The target was a PPM family protein phosphatase from Candidatus Hakubella thermalkaliphila. Its binding site comprised a helix face, neighboring loops and an acidic pocket.

Target sequence: MRYFALSDRGRVRSHNEDSCYADGRLFMVADGVGGHQAGEVASRTTVAIMSSALRKVVPSEVEEKVREIARTANRKLLDLAQQDQRLRGMATTLSLVLLLDHLAYVASAGDSRVYLLRDRRLQQITRDHSVVAEMQREGQLTEEEARIHPYRSVITNVIGAEGETYIDFFQVQLRKGDQLLLCTDGLNSMLRDQEIEAIMNISGGPQKICRALVEAANRAGGYDNTTVIVIKV

Starting minibinder, 81 residues: LRERYEKAFREFEEKFPEYPEIRDLMKELKDQVDNGQLLNFSIIEEAMEGLKKSKNKEIFAIVFQHIAFLLAEQGYDKSSR

Predicted starting complex, target first:
């Protein structure tokens, strides 16, 4: 098992409001939103809460615990925003992978992603919680139309929002030679899945792949913060 | 920007009077924005479920685009950072 995490501000944004965590067992990316740099507070706080609470968990409890801790993180962000008007409306996406035995437990809220590379083919595991993804699923947009849609960056689910927290949960049985990619949308807004797949298939370690992914996103425009975690099973 | 939402809401009421539950959810979201409140994502999810159950692509296109507008107005458009 080898991994590497890389977070880059990009070429346009003045701040990096993404956060990530990687310890060889638990991996997370979070894309923060909010004015006055509140997005950084949202993403960092959520990652800290999730990493602390998931330090010890048994396989039978993973989904329940992840959902419970996500609700705790949601309440914490709302409480902080109530105490400081500069944080009002702050929120974050979250995509996480927890490796236990030969399973990857995957959870997601928002439009950050987890991909599986298996047999040299890239497959997205998570489902984007975004306006354009919902429109695509309902037959309103093609993939090409979604990429240029005025609302292509509007998210429909986050941590830190008023209302009930929603988390998608998935399981993947790992195989030798699998790779996992966690990313914020600074990557996939710049690169198509075919381009990501090609880079994930280069020879070398996770660090080389992460650098190549970020460099390719920046060459394509670097319009947003880009955060990637590559895991070689 | 509010004028677009109000026009769309009236258009919905005129064209689709048979969907009062969706109308009531749209009105609640509008009232939240008008009163300076944060959008409640449970209401958004309920509206999205109602739109999907309607199986009416025209209603989905009209209503969901205005939900997207409200989300963007509250800063859930990551391109606006």

The binder met this site through helices 3 and 4, the loop before helix 3 and its C-terminal tail. All structures and outcomes were computed, and none was checked by experiment. Each mutant was built on and compared with the current lead, initially the starting design.

## Mutant 1: S42Y

S42Y made predicted affinity much lower. In helix 3, the serine had hydrogen-bonded to the backbone of target E164, whereas tyrosine only grazed that loop. Binder L38 also lost its packing against target E162. The position probably suited a small polar side chain.

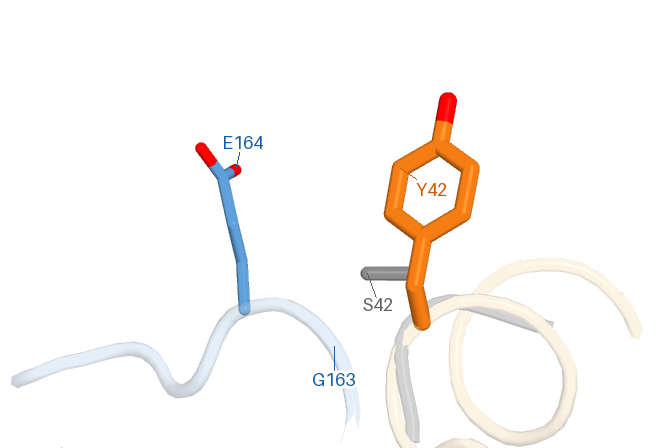
S42Y beside target G163 and E164, with the old side chain gray, the new one orange and target residues blue. Dashes in these pictures mark polar contacts in a single prediction; the discussion ignores those that don't recur across predictions.

## Mutant 2: E45R

With E45R, predicted affinity increased, and the mutant became the current lead. The helix 3 glutamate had no stable partner, but arginine hydrogen-bonded to the backbone of target E164 and rested against Y166. Replacing a negative charge beside this acidic loop may also have helped.

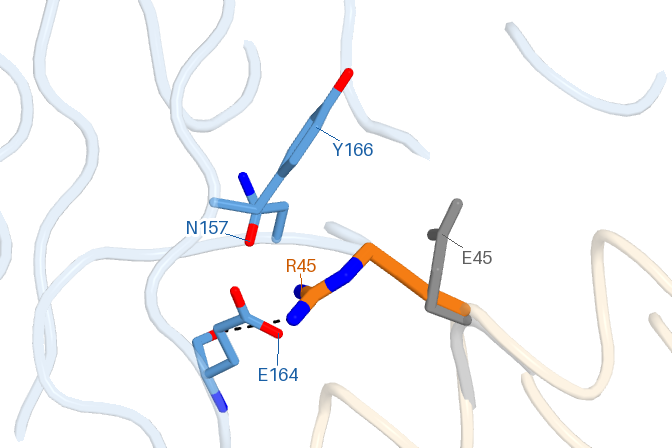
E45R with target N157, E164 and Y166.

## Mutant 3: L39E + F60W

L39E + F60W greatly underperformed in silico. In helix 4, tryptophan retained phenylalanine's contacts with target E138 and Q140 but lost M135. Binder E39 pressed against the like-charged target E162, which leucine had only brushed, and its loop neighbors G36 and L38 lost their hold on target R88. Either edit could have been responsible.

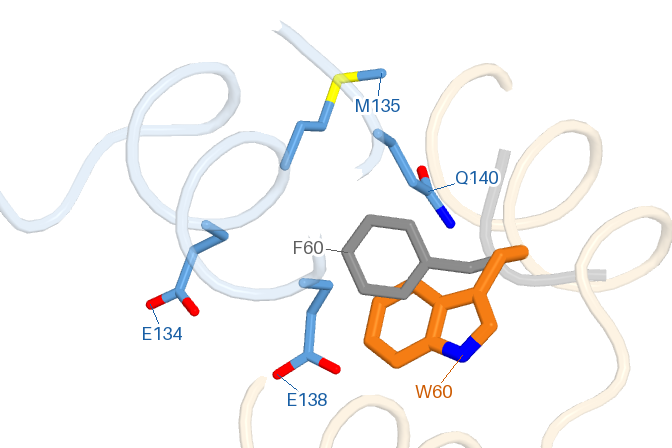
F60W among target E134, M135, E138 and Q140.

## Mutant 4: N40D + M48K

N40D + M48K left computed binding about the same and was not kept. Like methionine, K48 in helix 3 lay against target E134. It added a salt bridge there, but binder K52 lost its own, suggesting an even exchange. Binder loop position 40 stayed peripheral.

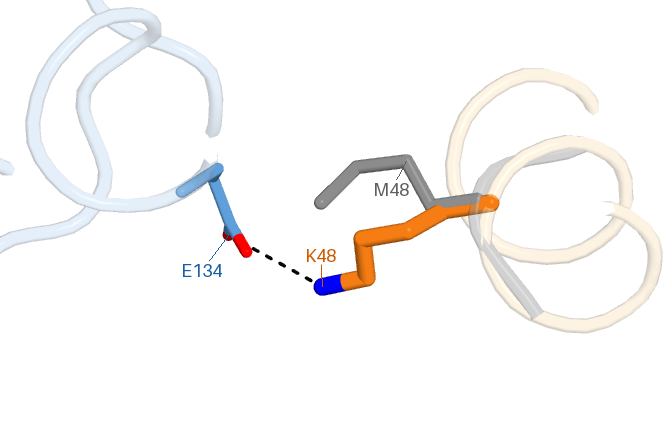
M48K next to target E134.

## Mutant 5: L38H + M48H

The L38H + M48H mutant was expected to be a weaker binder. Leucine in the binder loop had nestled against target R88, G89 and E162, which histidine scarcely reached. Binder H48 added a hydrogen bond to target E134, while the salt bridge from binder K52 disappeared. Both losses may have mattered.

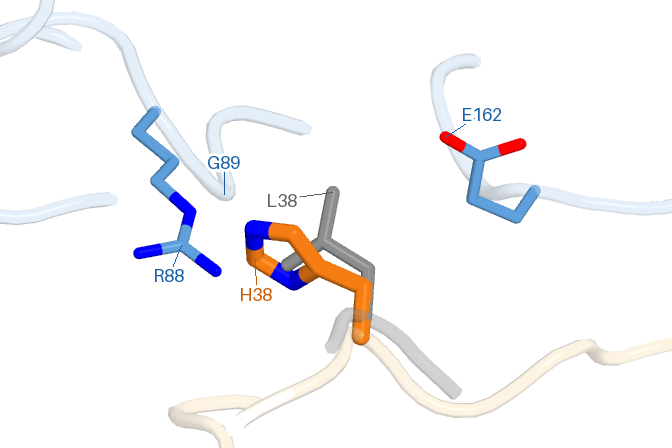
L38H with target R88, G89 and E162.

## Mutant 6: F41H + F64I

After F41H + F64I, predicted affinity was essentially unchanged, and the current lead stood. In helix 3, histidine traded phenylalanine's packing against target T156, N157 and V158 for a hydrogen bond to the T156 backbone. Position 64 in helix 4 shifted from target V131 and E134 to M135. Gains and losses may have cancelled.

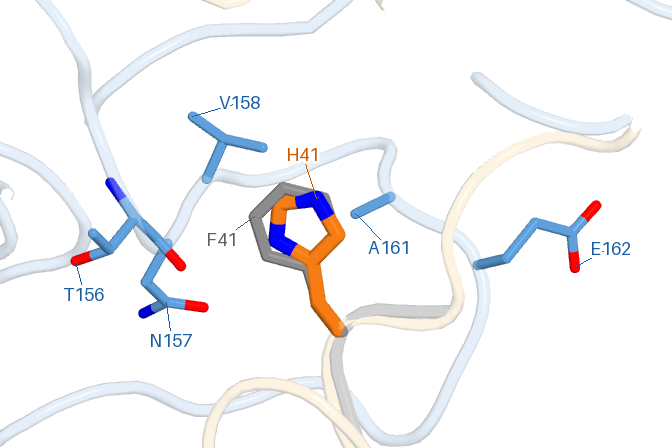
F41H beside target T156, N157, V158, A161 and E162.

## Mutant 7: N40D

N40D alone roughly matched the current lead in silico and was set aside. Both side chains merely skimmed target E162 and G163. This suggested that M48K in mutant 4 had also been close to neutral.

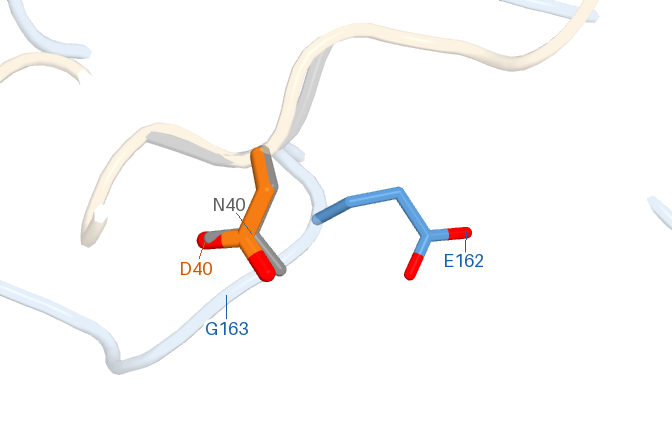
N40D near target E162 and G163.

## Mutant 8: L39E + K57R

Computed binding went down sharply with L39E + K57R. In helix 4, R57 kept the backbone hydrogen bond to target Q140 and added a bond to G139. Binder E39 made little contact, yet binder G36 and L38 again released target R88. The recurrence implicated L39E without isolating it.

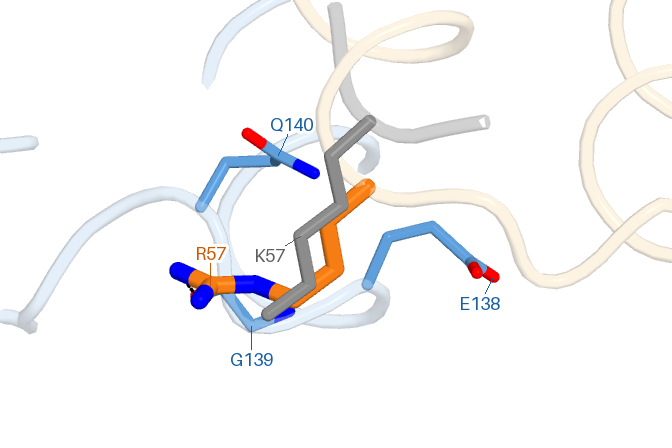
K57R with target E138, G139 and Q140.

## Mutant 9: S42P + A61L

S42P + A61L decreased predicted affinity greatly. Proline sat against target G163 and E164 but could not donate serine's hydrogen bond, and the backbone bond between binder F41 and target E162 also vanished. Position 61 in helix 4 remained marginal to the interface. Together with S42Y, this pointed to a preference for serine.

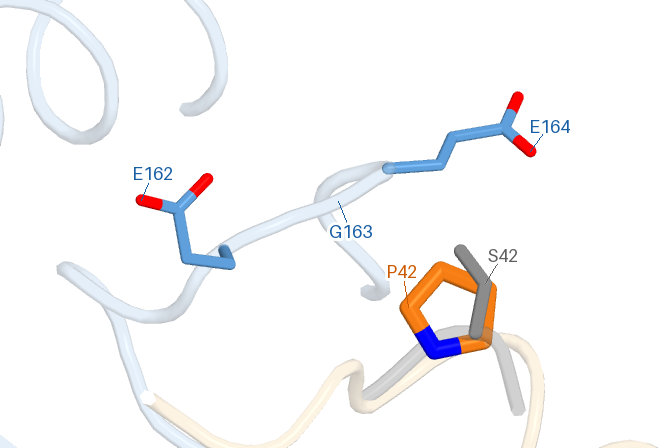
S42P beside target E162, G163 and E164.

## Mutant 10: G36W + L71M

G36W + L71M underperformed in silico. The helix 4 leucine had contacted target V154 and T156, but methionine held only T156, perhaps because a branched side chain fitted better. Tryptophan in the binder loop preserved glycine's backbone bond to target R88, although it may have carried its own cost.

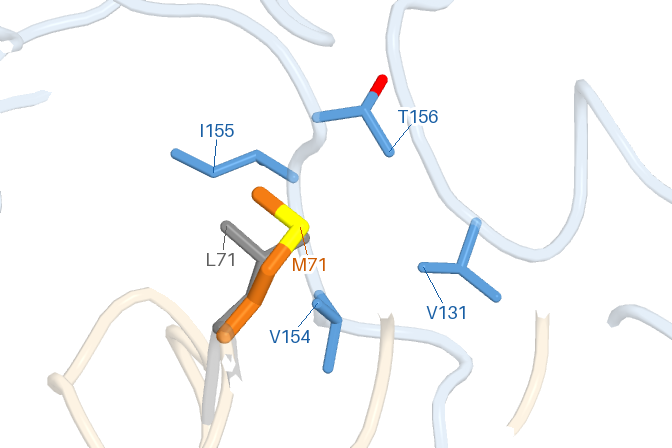
L71M among target V131, V154, I155 and T156.

## Mutant 11: F69L + A72I

Predicted affinity was higher with F69L + A72I, and both helix 4 edits were carried forward. Alanine had hardly reached target Y151 and V154, whereas isoleucine packed against both, plausibly filling a hydrophobic gap. Binder position 69 only brushed Y151 before and after, and its contribution was not separated.

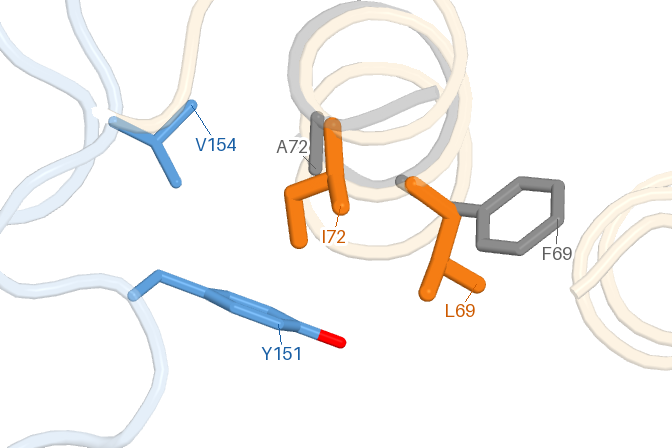
A72I and F69L with target Y151 and V154.

## Mutant 12: L39R + K78Y

The L39R + K78Y mutant was expected to be a far weaker binder. The tail lysine had formed salt bridges with target D31, D111 and D185 in the acidic pocket, and uncharged tyrosine lost them all. Binder position 39 stayed peripheral, but its loop once more let go of target R88, so both edits probably contributed.

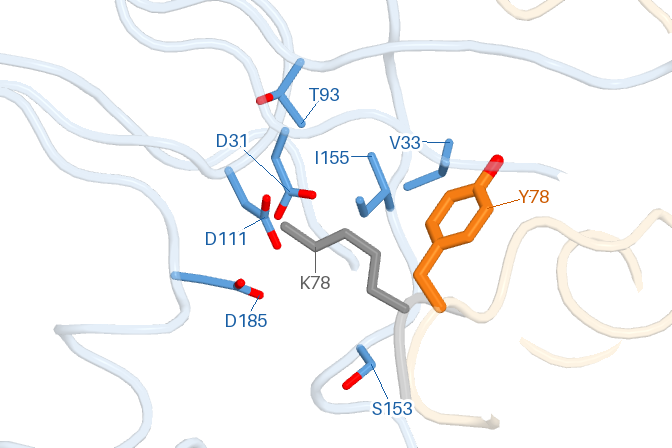
K78Y among target D31, V33, D111, S153, I155 and D185.

## Mutant 13: G36N + R45F

Computed binding held about steady with G36N + R45F, and neither edit was retained. Phenylalanine replaced arginine's hydrogen bonds to target N157 and E164 with packing and still met Y166, suggesting that positive charge was dispensable here. Binder N36 maintained the backbone bond to target R88.

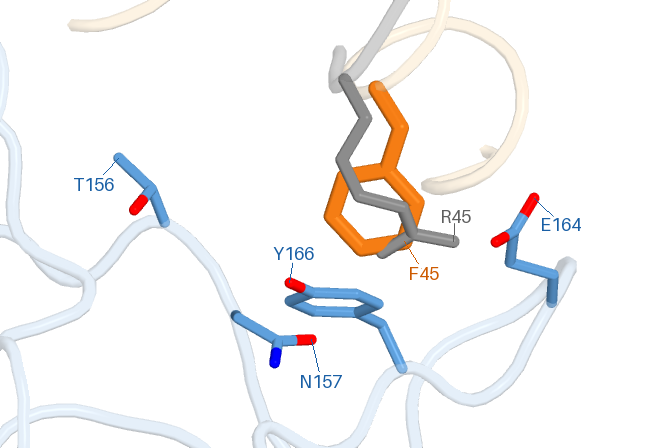
R45F with target T156, N157, E164 and Y166.

## Mutant 14: K52R + G75L

Predicted affinity decreased with K52R + G75L. In helix 3, arginine formed a salt bridge with target E134 and packed against E138, both only grazed by lysine in the current lead. Binder position 75 stayed loosely near target V33. The contacts did not explain the decline, though the tail may have needed glycine's flexibility.

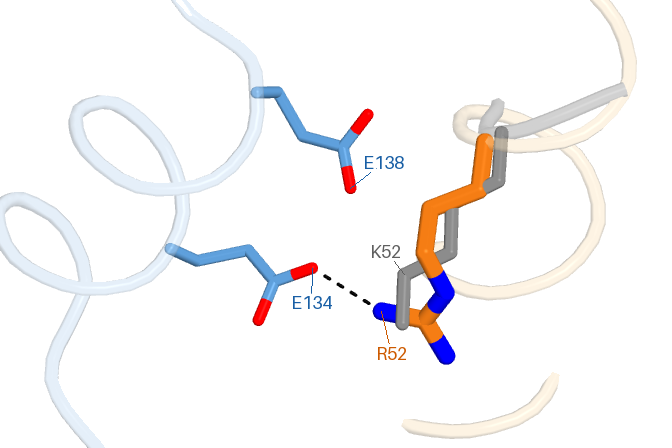
K52R beside target E134 and E138.

## Mutant 15: L51A + F64I

L51A + F64I outperformed the current lead in silico and replaced it. Isoleucine kept phenylalanine's contacts with target V131 and M135, while target E134 passed to binder F60. Position 51 in helix 3 had no lasting target contact in either form. Because F64I had brought no gain alongside F41H, the source of the improvement remained uncertain.

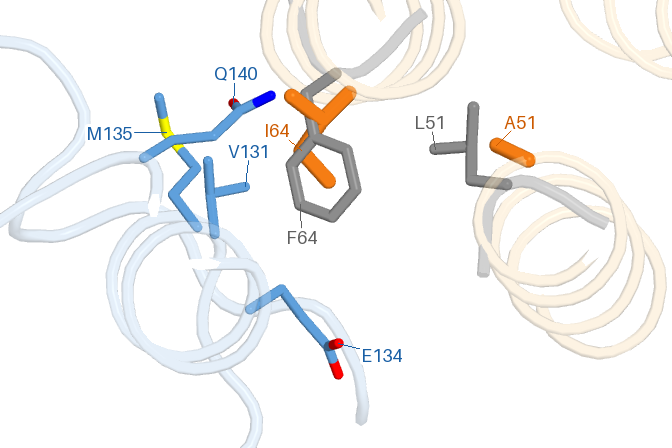
F64I and L51A with target V131, E134, M135 and Q140.

## Mutant 16: A68G + Y76G

With A68G + Y76G, computed binding went down. Helix 4 lost alanine's packing against target V131 and Y151, and the tail lost both its packing and its backbone hydrogen bond with target I155. The glycines may also have loosened the binder's local structure.

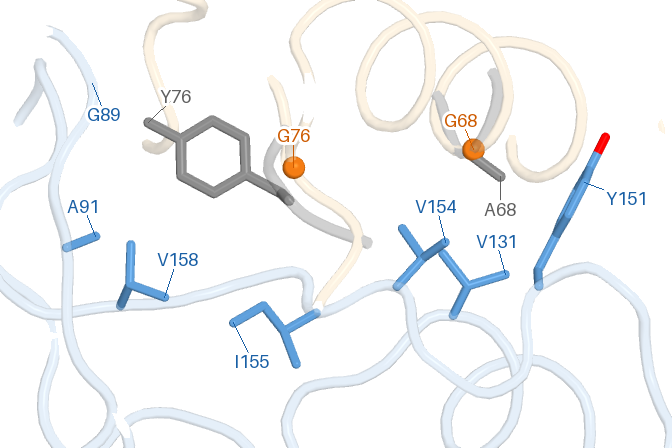
Y76G and A68G near target V131, Y151, V154 and I155.

## Final design and target preferences

The best design was mutant 15, carrying E45R + L51A + F64I + F69L + A72I. Its predicted affinity was much higher than that of the starting design, and its interface was modelled with confidence.

Final sequence: LRERYEKAFREFEEKFPEYPEIRDLMKELKDQVDNGQLLNFSIIREAMEGAKKSKNKEIFAIVIQHIALLLIEQGYDKSSR

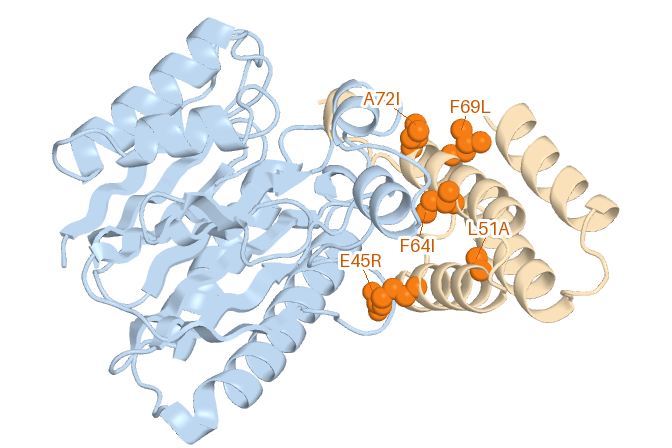
The final complex, with the target pale blue, the binder pale orange and side chains that differ from the start as orange spheres.

The predictions favored a hydrophobic face on binder helix 4, with F60, I64, A68, L71 and I72 covering target V131, M135, Y151 and V154. In the tail, they favored positive K78 and R81 facing the target's aspartates, although R81 was never varied, and Y76 lying along target I155. On helix 3, they favored a small hydrogen-bond donor at 42, a ring at 41, and a large side chain at 45, either arginine or phenylalanine, reaching target Y166.

The predictions disfavored tyrosine or proline at binder position 42, either charge at 39, histidine at 38, tryptophan at 60, methionine at 71, leucine at 75, glycine at 68 and 76, and loss of the charge at 78. Apart from S42Y, these edits were tested only in pairs, so their individual costs remained inferences.